Mutations in a nanobody modelled against a YdaT domain protein

The surface that the nanobody covered on its target, a bacterial toxin YdaT domain-containing protein, was made of helices and adjoining loops. It mixed aromatic side chains with arginines and with the polar amides of glutamine and asparagine. All structures and outcomes described here were computed, and none was measured.

Target sequence: MQTISYQDDNYANPGLLKSKNQSSRRAGAAGHVAVREAVEAWQKTLPGRAQETIAQLVVDEWRRRGGRGLQLGDSTRNNRQNIFRWLDNPFNSRRYAGYVAQLAPVIADVMPIEIARQYGLKKGKTKAELVAAASRECSEAKQAALLEAPLHVLEKEVREGIESLMRLMPMDSWGPVLSGVATMLGQCF

Starting nanobody sequence: DVQLVESGGGLVQAGGSLRLSCAASGFTVGSSNMYWGRQAPGKGREWVSGIKAYSDRTAYAKSVKGRFTISRDNAKNTLYLQMNNLKPEDTALYYCAREDEDSGLLDYWGQGTQVTVSS

Folding the sequences together gives this model.
């Protein structure tokens, strides 16, 4: 992958607010500035060793998701300074922005939902809203089956129903549940 | 083969100054992003200041900006940190580090040099 240093150094626009540095944003993903500001707000809510706590939560969840693409070590001391240096991004590096983009979904999922909502990192949903969404998505999957929808439509609706049910559980439960279901279905065949 | 040896720490009163040195061997200090970090008692490591590879660009954490100055002498293969207007909260073990270009981690540092700022 080619690194273009001109993009990293010379496109800081002094006439725009830092909150307008939206060039690093993806469709449906938070920008680097939003993630950094959300983490700063989160730090203020934590006593004592806030950065160490945040780094531990982020690394634990990132490893639970497979831990690919970043070389975070086992040392919580080291992980703190790496993560926060990448968040600060002191040289406006595209590489650091890329690292933060990879961590952003993890960071958003482990911080308090109220903060993630405030900074646009998640569409916040209450438990009641998640239950309502699961009921609706499962009803749509059942309706697609009853109406004999084409297979690709049925597959999409079933996938959305499954995802909505999984969202009722903490993400660390998703792997074991999916493995158990796959095992049970394999026994039927 | 990569070694980083920090020196210049000591006991200083608040408002005082110190200059830290980091002698590098096994690589060219100008060809890597180089950082100063510190570890206060009971806390994890934090980044303090950095200087970009092949460049005069420098950067500072908010807590030290305006008081600390990082510099590099490529001929001596040495990194420096000038610390002015020191405060008790600057008390820490200070270390220099090289950014690993493949991972973006700061995983190479020496034993560090202790800076103690009395009030």
């Amino acid at each position: 992958m080619q690194t273009i240093s001109y993009q990293d150094d010379n496109y800081a626009n002094p006439g725009l607010l830092k909150s307008k540095n939206q060039s690093s944003r993806r469709a449906g993903a938070a920008g680097h500035v939003a993630v950094r500001e959300a983490v700063e707000a989160w730090q203020k809510t934590l006593p004592g060793r806030a950065q160490e706590t945040i780094a531990q939560l982020v690394v634990d969840e990132w490893r639970r998701r497979g831990g690919r693409g970043l070389q975070l070590g086992d040392s919580t001391r080291n992980n703190r300074q790496n993560i926060f240096r990448w968040l600060d991004n002191p040289f406006n590096s595209r590489r650091y922005a890329g690292y933060v983009a990879q961590l952003a979904p993890v960071i958003a999922d482990v911080m308090p939902i109220e903060i993630a909502r405030q900074y646009g990192l998640k569409k916040g949903k209450t438990k009641a809203e998640l239950v309502a969404a699961a009921s609706r998505e499962c009803s749509e999957a059942k309706q697609a089956a009853l109406l004999e929808a084409p297979l690709h439509v049925l597959e999409k609706e079933v996938r959305e129903g499954i995802e909505s049910l999984m969202r009722l559980m903490p993400m660390d439960s998703w792997g074991p549940v999916l493995s158990g279901v796959a095992t049970m279905l394999g026994q039927c065949f | 083969d990569v070694q980083l040896v920090e020196s210049g720490g000591g006991l200083v009163q608040a408002g005082g100054s110190l200059r830290l040195s980091c002698a590098a061997s096994g690589f060219t200090v100008g060809s890597s992003n180089m950082y100063w970090g510190r570890q206060a008692p009971g806390k994890g490591r934090e980044w303090v200041s950095g200087i970009k590879a092949y460049s005069d660009r420098t950067a500072y954490a908010k807590s030290v900006k305006g008081r600390f100055t990082i510099s590099r002498d490529n001929a001596k293969n040495t990194l420096y940190l000038q610390m002015n207007n020191l405060k008790p909260e600057d008390t820490a073990l200070y270390y220099c580090a090289r950014e690993d270009e493949d991972s973006g981690l700061l995983d190479y540092w020496g034993q560090g040099t202790q800076v103690t700022v009395s009030s």

Residues are numbered sequentially along each chain, not by an antibody scheme. In the starting model, the nanobody's third binding loop, CDR3, lay against target Q71, Q81, N82, R85, W86, R95, Y96 and Y99. CDR1 and CDR2 gathered around target F91, while framework W47 rested on target R85, D88 and P90. Each variant was made from the working design, meaning the best design up to that point, and compared with it.

The first variant combined K52→E and R57→N in CDR2 with G104→D in CDR3. K52 and R57 had rested against target F91, and the G104 backbone had hydrogen-bonded to target R85 and W86. The combination was predicted to be damaging and was set aside. It yielded no reliable model of the complex, and the loss could not be assigned to any one mutation.

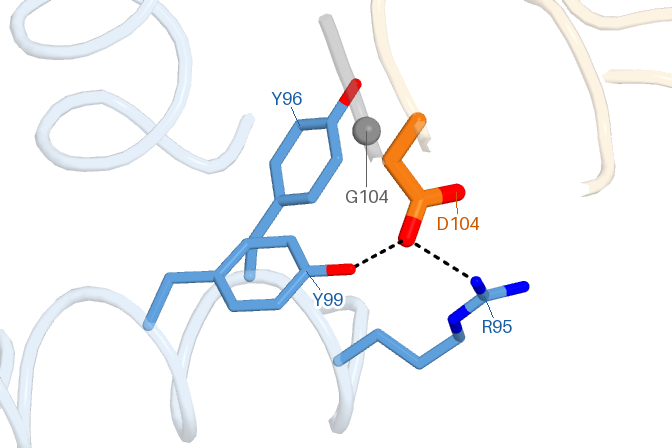
G104→D is shown near target R95, Y96 and Y99, with the old side chain in gray, the new one in orange and target residues in blue. Dashes in these pictures mark polar contacts in a single prediction; only those that persist from model to model count as bonds in the text.

Y35→V in CDR1 was tried with K52→Q and, in CDR3, L106→I. Y35 had lain against target R85 and F91 and hydrogen-bonded to Y96, and K52 had touched F91. L106 had contacted target Q81 and R85, with a backbone hydrogen bond to N82. The result was a large predicted loss, with no dependable binding arrangement. Removing the aromatic ring or moving the leucine's branch point may have spoiled the fit around target R85, although neither change was isolated.

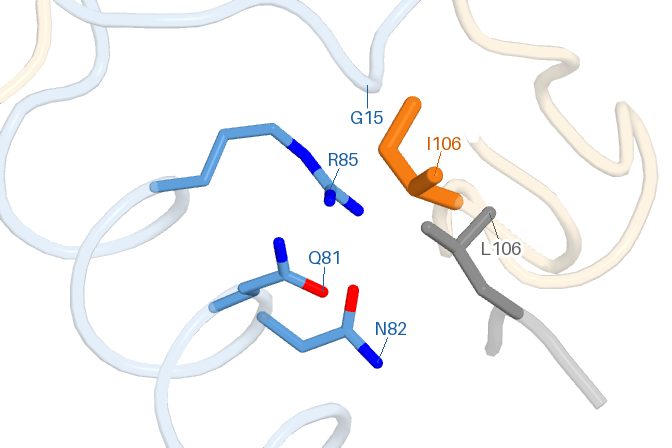
L106→I is shown with target Q81, N82 and R85.

G104→Y placed a large ring on the CDR3 glycine whose backbone bonded to target R85 and W86. This mutation was predicted to be severely damaging, and the nanobody could no longer be placed with confidence. Glycine allows close approach and unusual backbone angles, either of which the loop may have needed here.

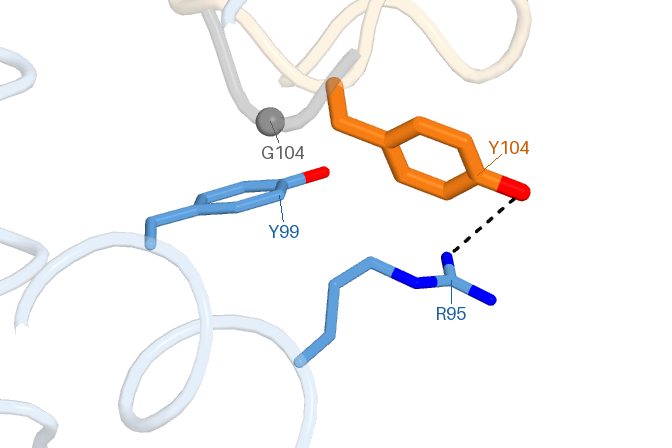
G104→Y is shown with target R95 and Y99.

L105→V shortened the neighbouring CDR3 residue, which had sat against target Q71, N82 and W86. It was predicted to be advantageous and entered the working design. Valine kept the same partners, so no new contact explained the gain. Its compact, beta-branched side chain may have fitted the site more easily or steadied the loop.

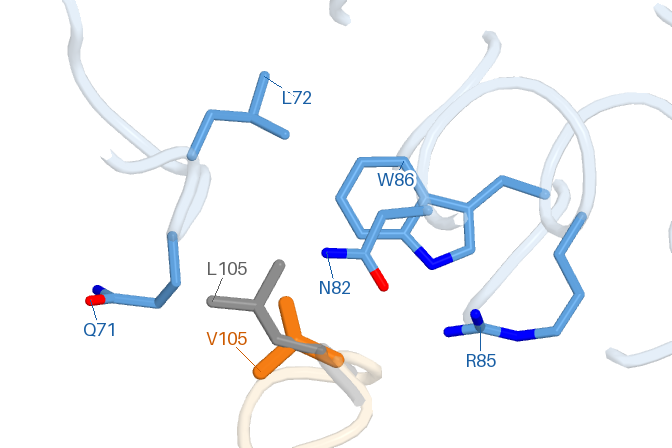
L105→V is shown among target Q71, N82 and W86.

I51→V trimmed a CDR2 residue that had only grazed target F91. The mutation was predicted to be tolerated, with essentially no change, and was not carried forward. Valine made the same marginal contact, suggesting that the missing methyl group had contributed little.

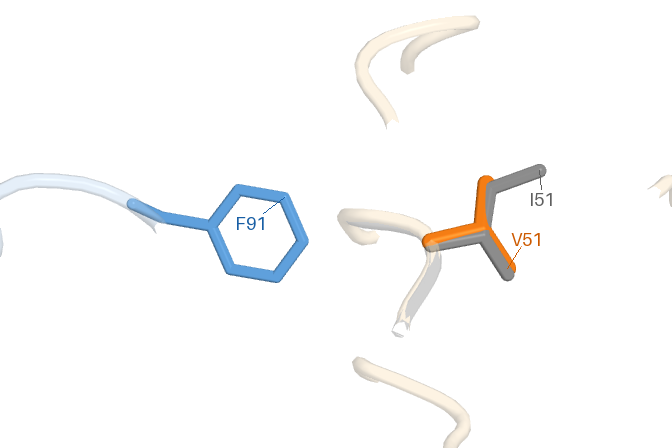
I51→V is shown beside target F91.

E101→R reversed the charge of a CDR3 residue whose backbone had hydrogen-bonded to target R95. A large predicted loss followed, and the complex could not be modelled reliably. Repulsion between the new arginine and target R95 was a plausible cause.

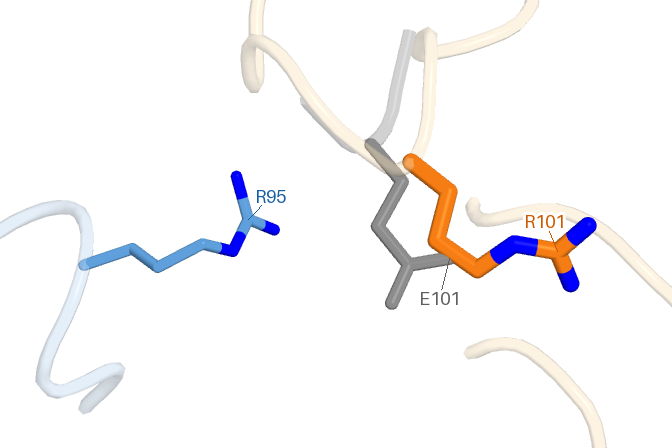
E101→R is shown beside target R95.

K52→W put an indole ring in place of the CDR2 lysine lying against target F91. It was predicted to be strongly damaging and left the nanobody's position uncertain. Although aromatic rings often pair well, the rigid tryptophan may have been too bulky for a space that a flexible lysine could occupy.

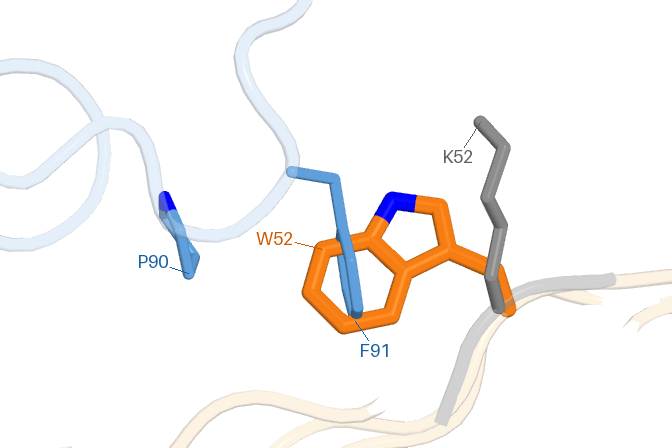
K52→W is shown with target P90 and F91.

Another variant joined Y35→F, K52→E and A53→G. Y35 had contacted target R85, F91 and Y96, K52 had touched F91, and A53 in CDR2 had no consistent partner. The set brought a predicted gain, and all three mutations joined V105 in the working design. F35 stayed against target R85 and F91 without the hydrogen bond to Y96, E52 still met F91, and G53 made no steady contact. In the framework, R45 traded its contacts with target R77 and Q81 for a backbone hydrogen bond to R80, and G44 lost its bond to the target's own E52. Glutamate may have suited this arginine-rich surface better than lysine, but the gain belonged to the set as a whole.

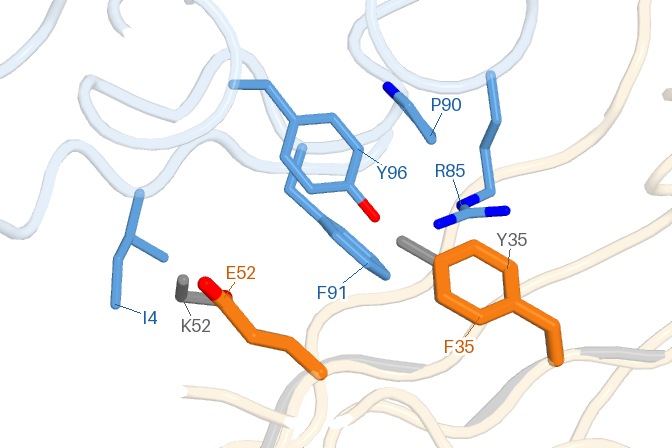
Y35→F and K52→E are shown with target R85, P90, F91 and Y96.

G104→D was then made alone, at a glycine whose backbone now bonded to target R85, W86 and Y99. The predicted loss was large. Aspartate kept hydrogen bonds to those residues, touched target Y96 and formed a salt bridge with R95, while framework R45 and W109 gained hydrogen bonds to target N78. However, nanobody E99 lost its own salt bridge to R95. The added contacts apparently did not repay the cost of displacing E99 or of constraining the backbone at this position.

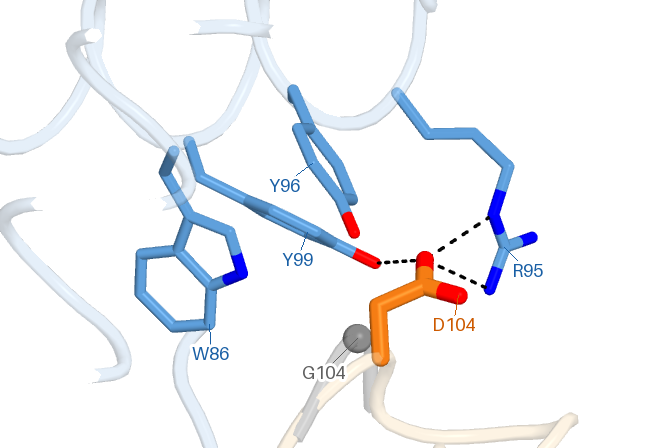
G104→D is shown with target W86, R95, Y96 and Y99.

N33→P in CDR1 was combined with D102→P and G104→Q in CDR3. N33 had brushed target F91 and R95, D102 had brushed Y99, and G104 had bonded through its backbone to R85, W86 and Y99. The variant was predicted to be highly damaging and gave no trustworthy complex. The prolines may have distorted the loops, though the earlier results suggested that replacing G104 could have been enough.

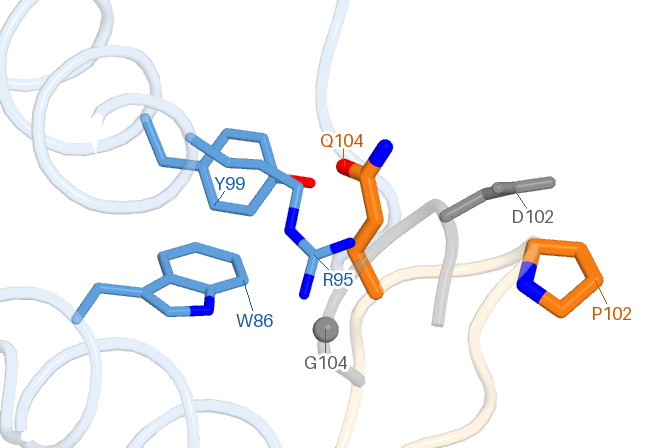
G104→Q and D102→P are shown with target W86, R95 and Y99.

N33→Y, A59→Y and E99→H together altered all three loops. N33 had lightly touched target F91 and R95, and A59 in CDR2 had sat against P90 and F91. E99 had formed the salt bridge to target R95 and a hydrogen bond to Y96. The outcome was a large predicted loss, without a well-defined binding mode. Crowding at position 59 and removal of the negative charge at 99 were both plausible causes.

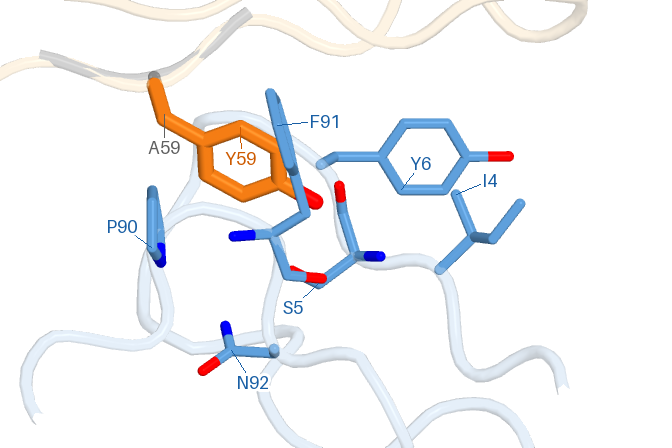
A59→Y is shown with target P90, F91 and N92.

N33→T changed only the CDR1 asparagine at the fringe of target F91 and R95. It was predicted to be advantageous and became part of the working design. Threonine kept just a faint contact with F91, so the contacts did not explain the gain. An effect on the shape of the loop was possible.

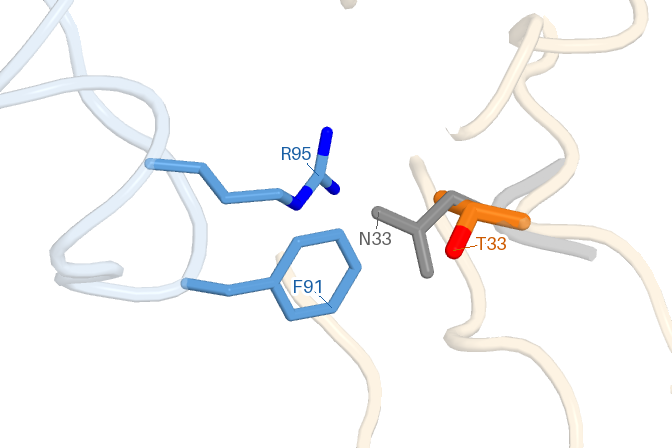
N33→T is shown with target F91 and R95.

F35→Y and V105→L restored two starting residues alongside S103→T in CDR3. F35 had lain against target R85, P90 and F91, V105 against Q71, N82 and W86, and S103 against Q71. Together they produced a large predicted loss. Y35 regained its hydrogen bond to target Y96 but lacked the P90 contact, while T103 and L105 kept their partners. The return to leucine probably contributed, given the earlier single mutation, and the recovered hydrogen bond was evidently not enough to compensate.

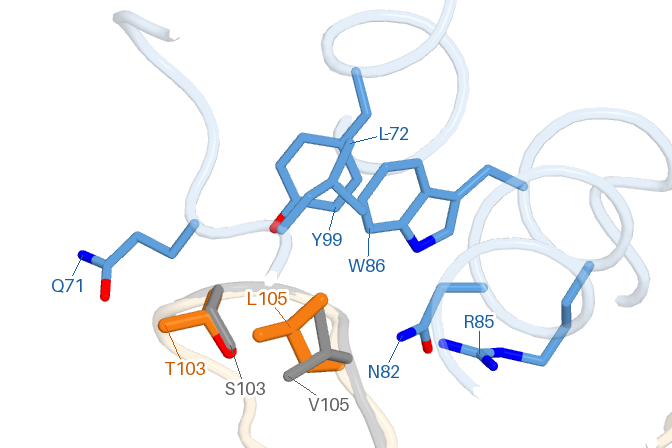
V105→L and S103→T are shown with target Q71, N82, W86 and Y99.

V105→Q introduced a longer, polar side chain where valine had met target Q71, N82 and W86. This was predicted to be damaging. Glutamine hydrogen-bonded to the backbone of target Q71 and still touched N82, but lost W86. Compact nonpolar contact with the tryptophan appeared to be worth more than the new polar bond.

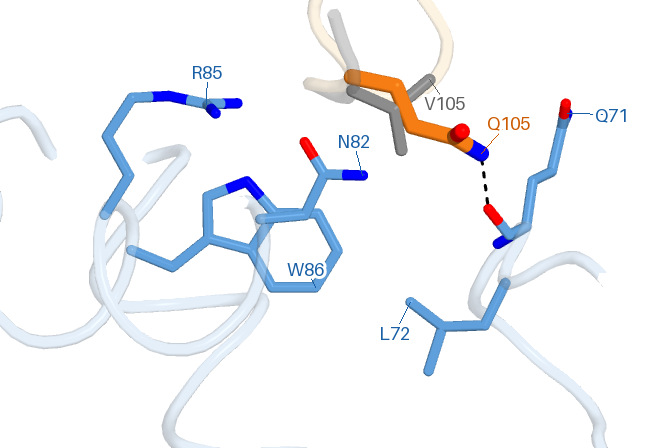
V105→Q is shown among target Q71, N82 and W86.

S103→M lengthened the small CDR3 residue resting on target Q71. The result was a predicted loss, even though methionine kept Q71, reached target L70 and made a backbone hydrogen bond to Y99. The contacts offered no explanation, but ordering a long, flexible side chain may have cost more than it returned.

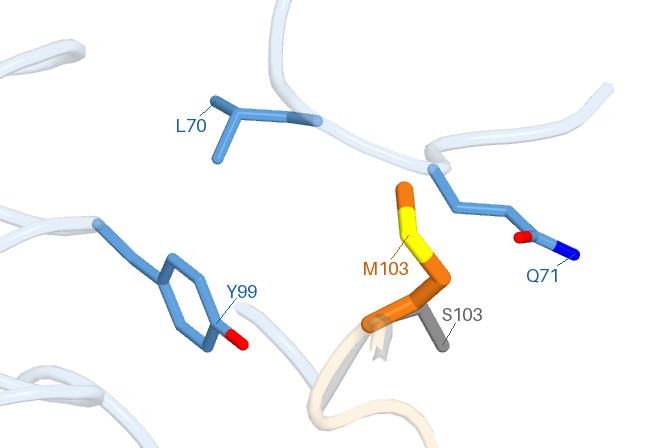
S103→M is shown with target L70, Q71 and Y99.

I51→N, A59→I and E101→Y were made together. I51 had skimmed target F91, A59 had rested on P90 and F91, and E101 by now only grazed R95 and Y99. The set was predicted to be severely damaging. N51 and I59 kept the same partners, and Y101 lay against target R95 with a backbone hydrogen bond to it. Elsewhere, nanobody F35 and W47 lost their packing against target P90 and D88, respectively. The larger residue at 59 may have nudged the target away, or asparagine at 51 may have unsettled CDR2, but the effects were not separated.

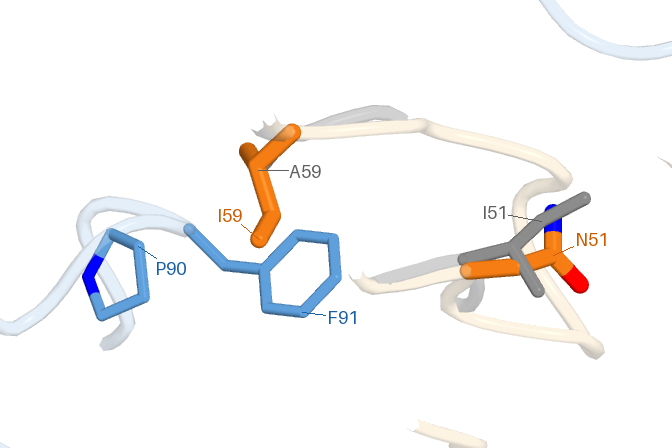
A59→I and I51→N are shown with target P90 and F91.

G50→L in CDR2 accompanied E99→Q and L106→H in CDR3. G50 had scarcely reached target F91, E99 had engaged R95 and Y96, and L106 had contacted Q81, N82 and R85. The predicted loss was large, and no convincing complex emerged. Neutral glutamine cannot form a salt bridge, but added bulk at 50 or a polar ring at 106 could also have been responsible.

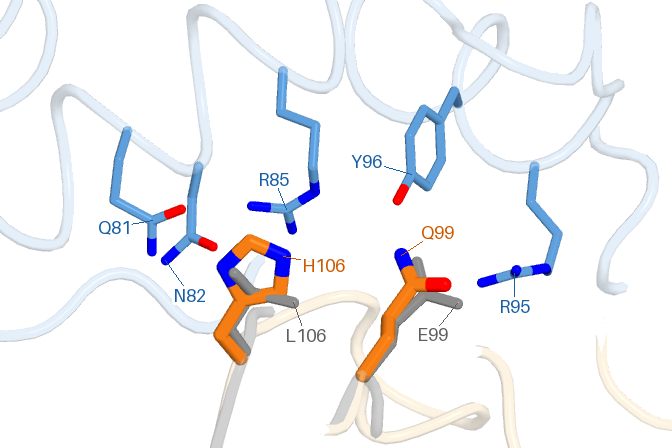
L106→H and E99→Q are shown with target Q81, N82, R85, R95 and Y96.

E52→R returned a positive charge to the CDR2 position lying against target F91. It was predicted to be strongly damaging. Arginine still touched F91, framework R45 gained contact with target Q81, and nanobody S103 gained a backbone hydrogen bond to target Y99. Since no contact was lost, longer-range repulsion from the target's arginines or the greater bulk seemed more likely, in keeping with the result for tryptophan here.

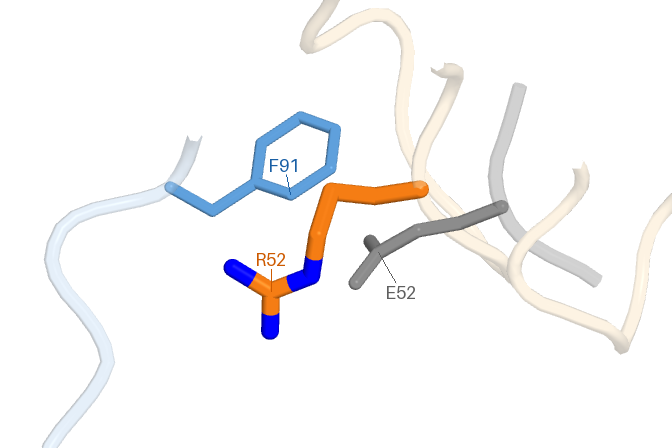
E52→R is shown beside target F91.

The best design overall carried N33→T, Y35→F, K52→E, A53→G and L105→V. It represented a large predicted gain over the starting nanobody, and its interface was modelled with confidence.

Final nanobody sequence: DVQLVESGGGLVQAGGSLRLSCAASGFTVGSSTMFWGRQAPGKGREWVSGIEGYSDRTAYAKSVKGRFTISRDNAKNTLYLQMNNLKPEDTALYYCAREDEDSGVLDYWGQGTQVTVSS

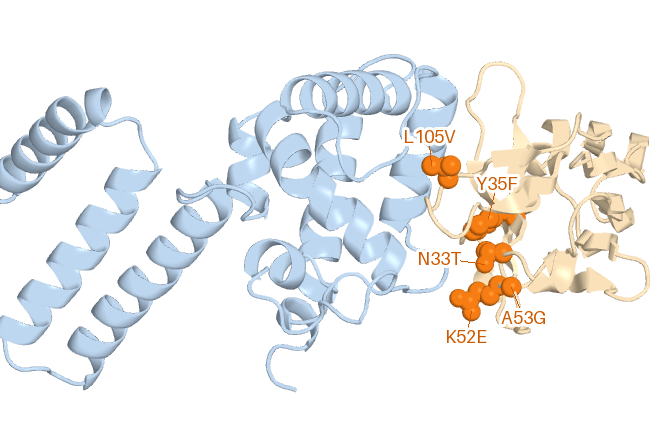
The whole final complex is shown with the target in pale blue, the nanobody in pale orange and the side chains that differ from the start as orange spheres.

The predictions favored a binder whose CDR3 lay close against the target's helices. That meant glycine at 104, with its backbone bonded to target R85, W86 and Y99, and a compact nonpolar residue at 105 against target Q71, N82 and W86, where valine surpassed both leucine and glutamine. Serine was preferred to methionine at 103. Glutamate at 99 paired with target R95 and Y96, and leucine at 106 covered target Q81 and R85. Both appeared worth keeping, although they were changed only in combinations.

Around target P90 and F91, the favored design had phenylalanine at 35, glutamate at 52 and a small alanine at 59, with threonine at 33 on the periphery. The evidence for 35 and 59 again came from combined mutations. Nanobody R57 bonded to the backbone of target F91, and framework R45, W47 and W109 completed the interface. The predictions argued against replacing G104, placing arginine at 52 or 101, or putting bulky side chains beside target F91. On this surface, small changes in size and a compatible charge fared better than larger side chains that merely added contacts.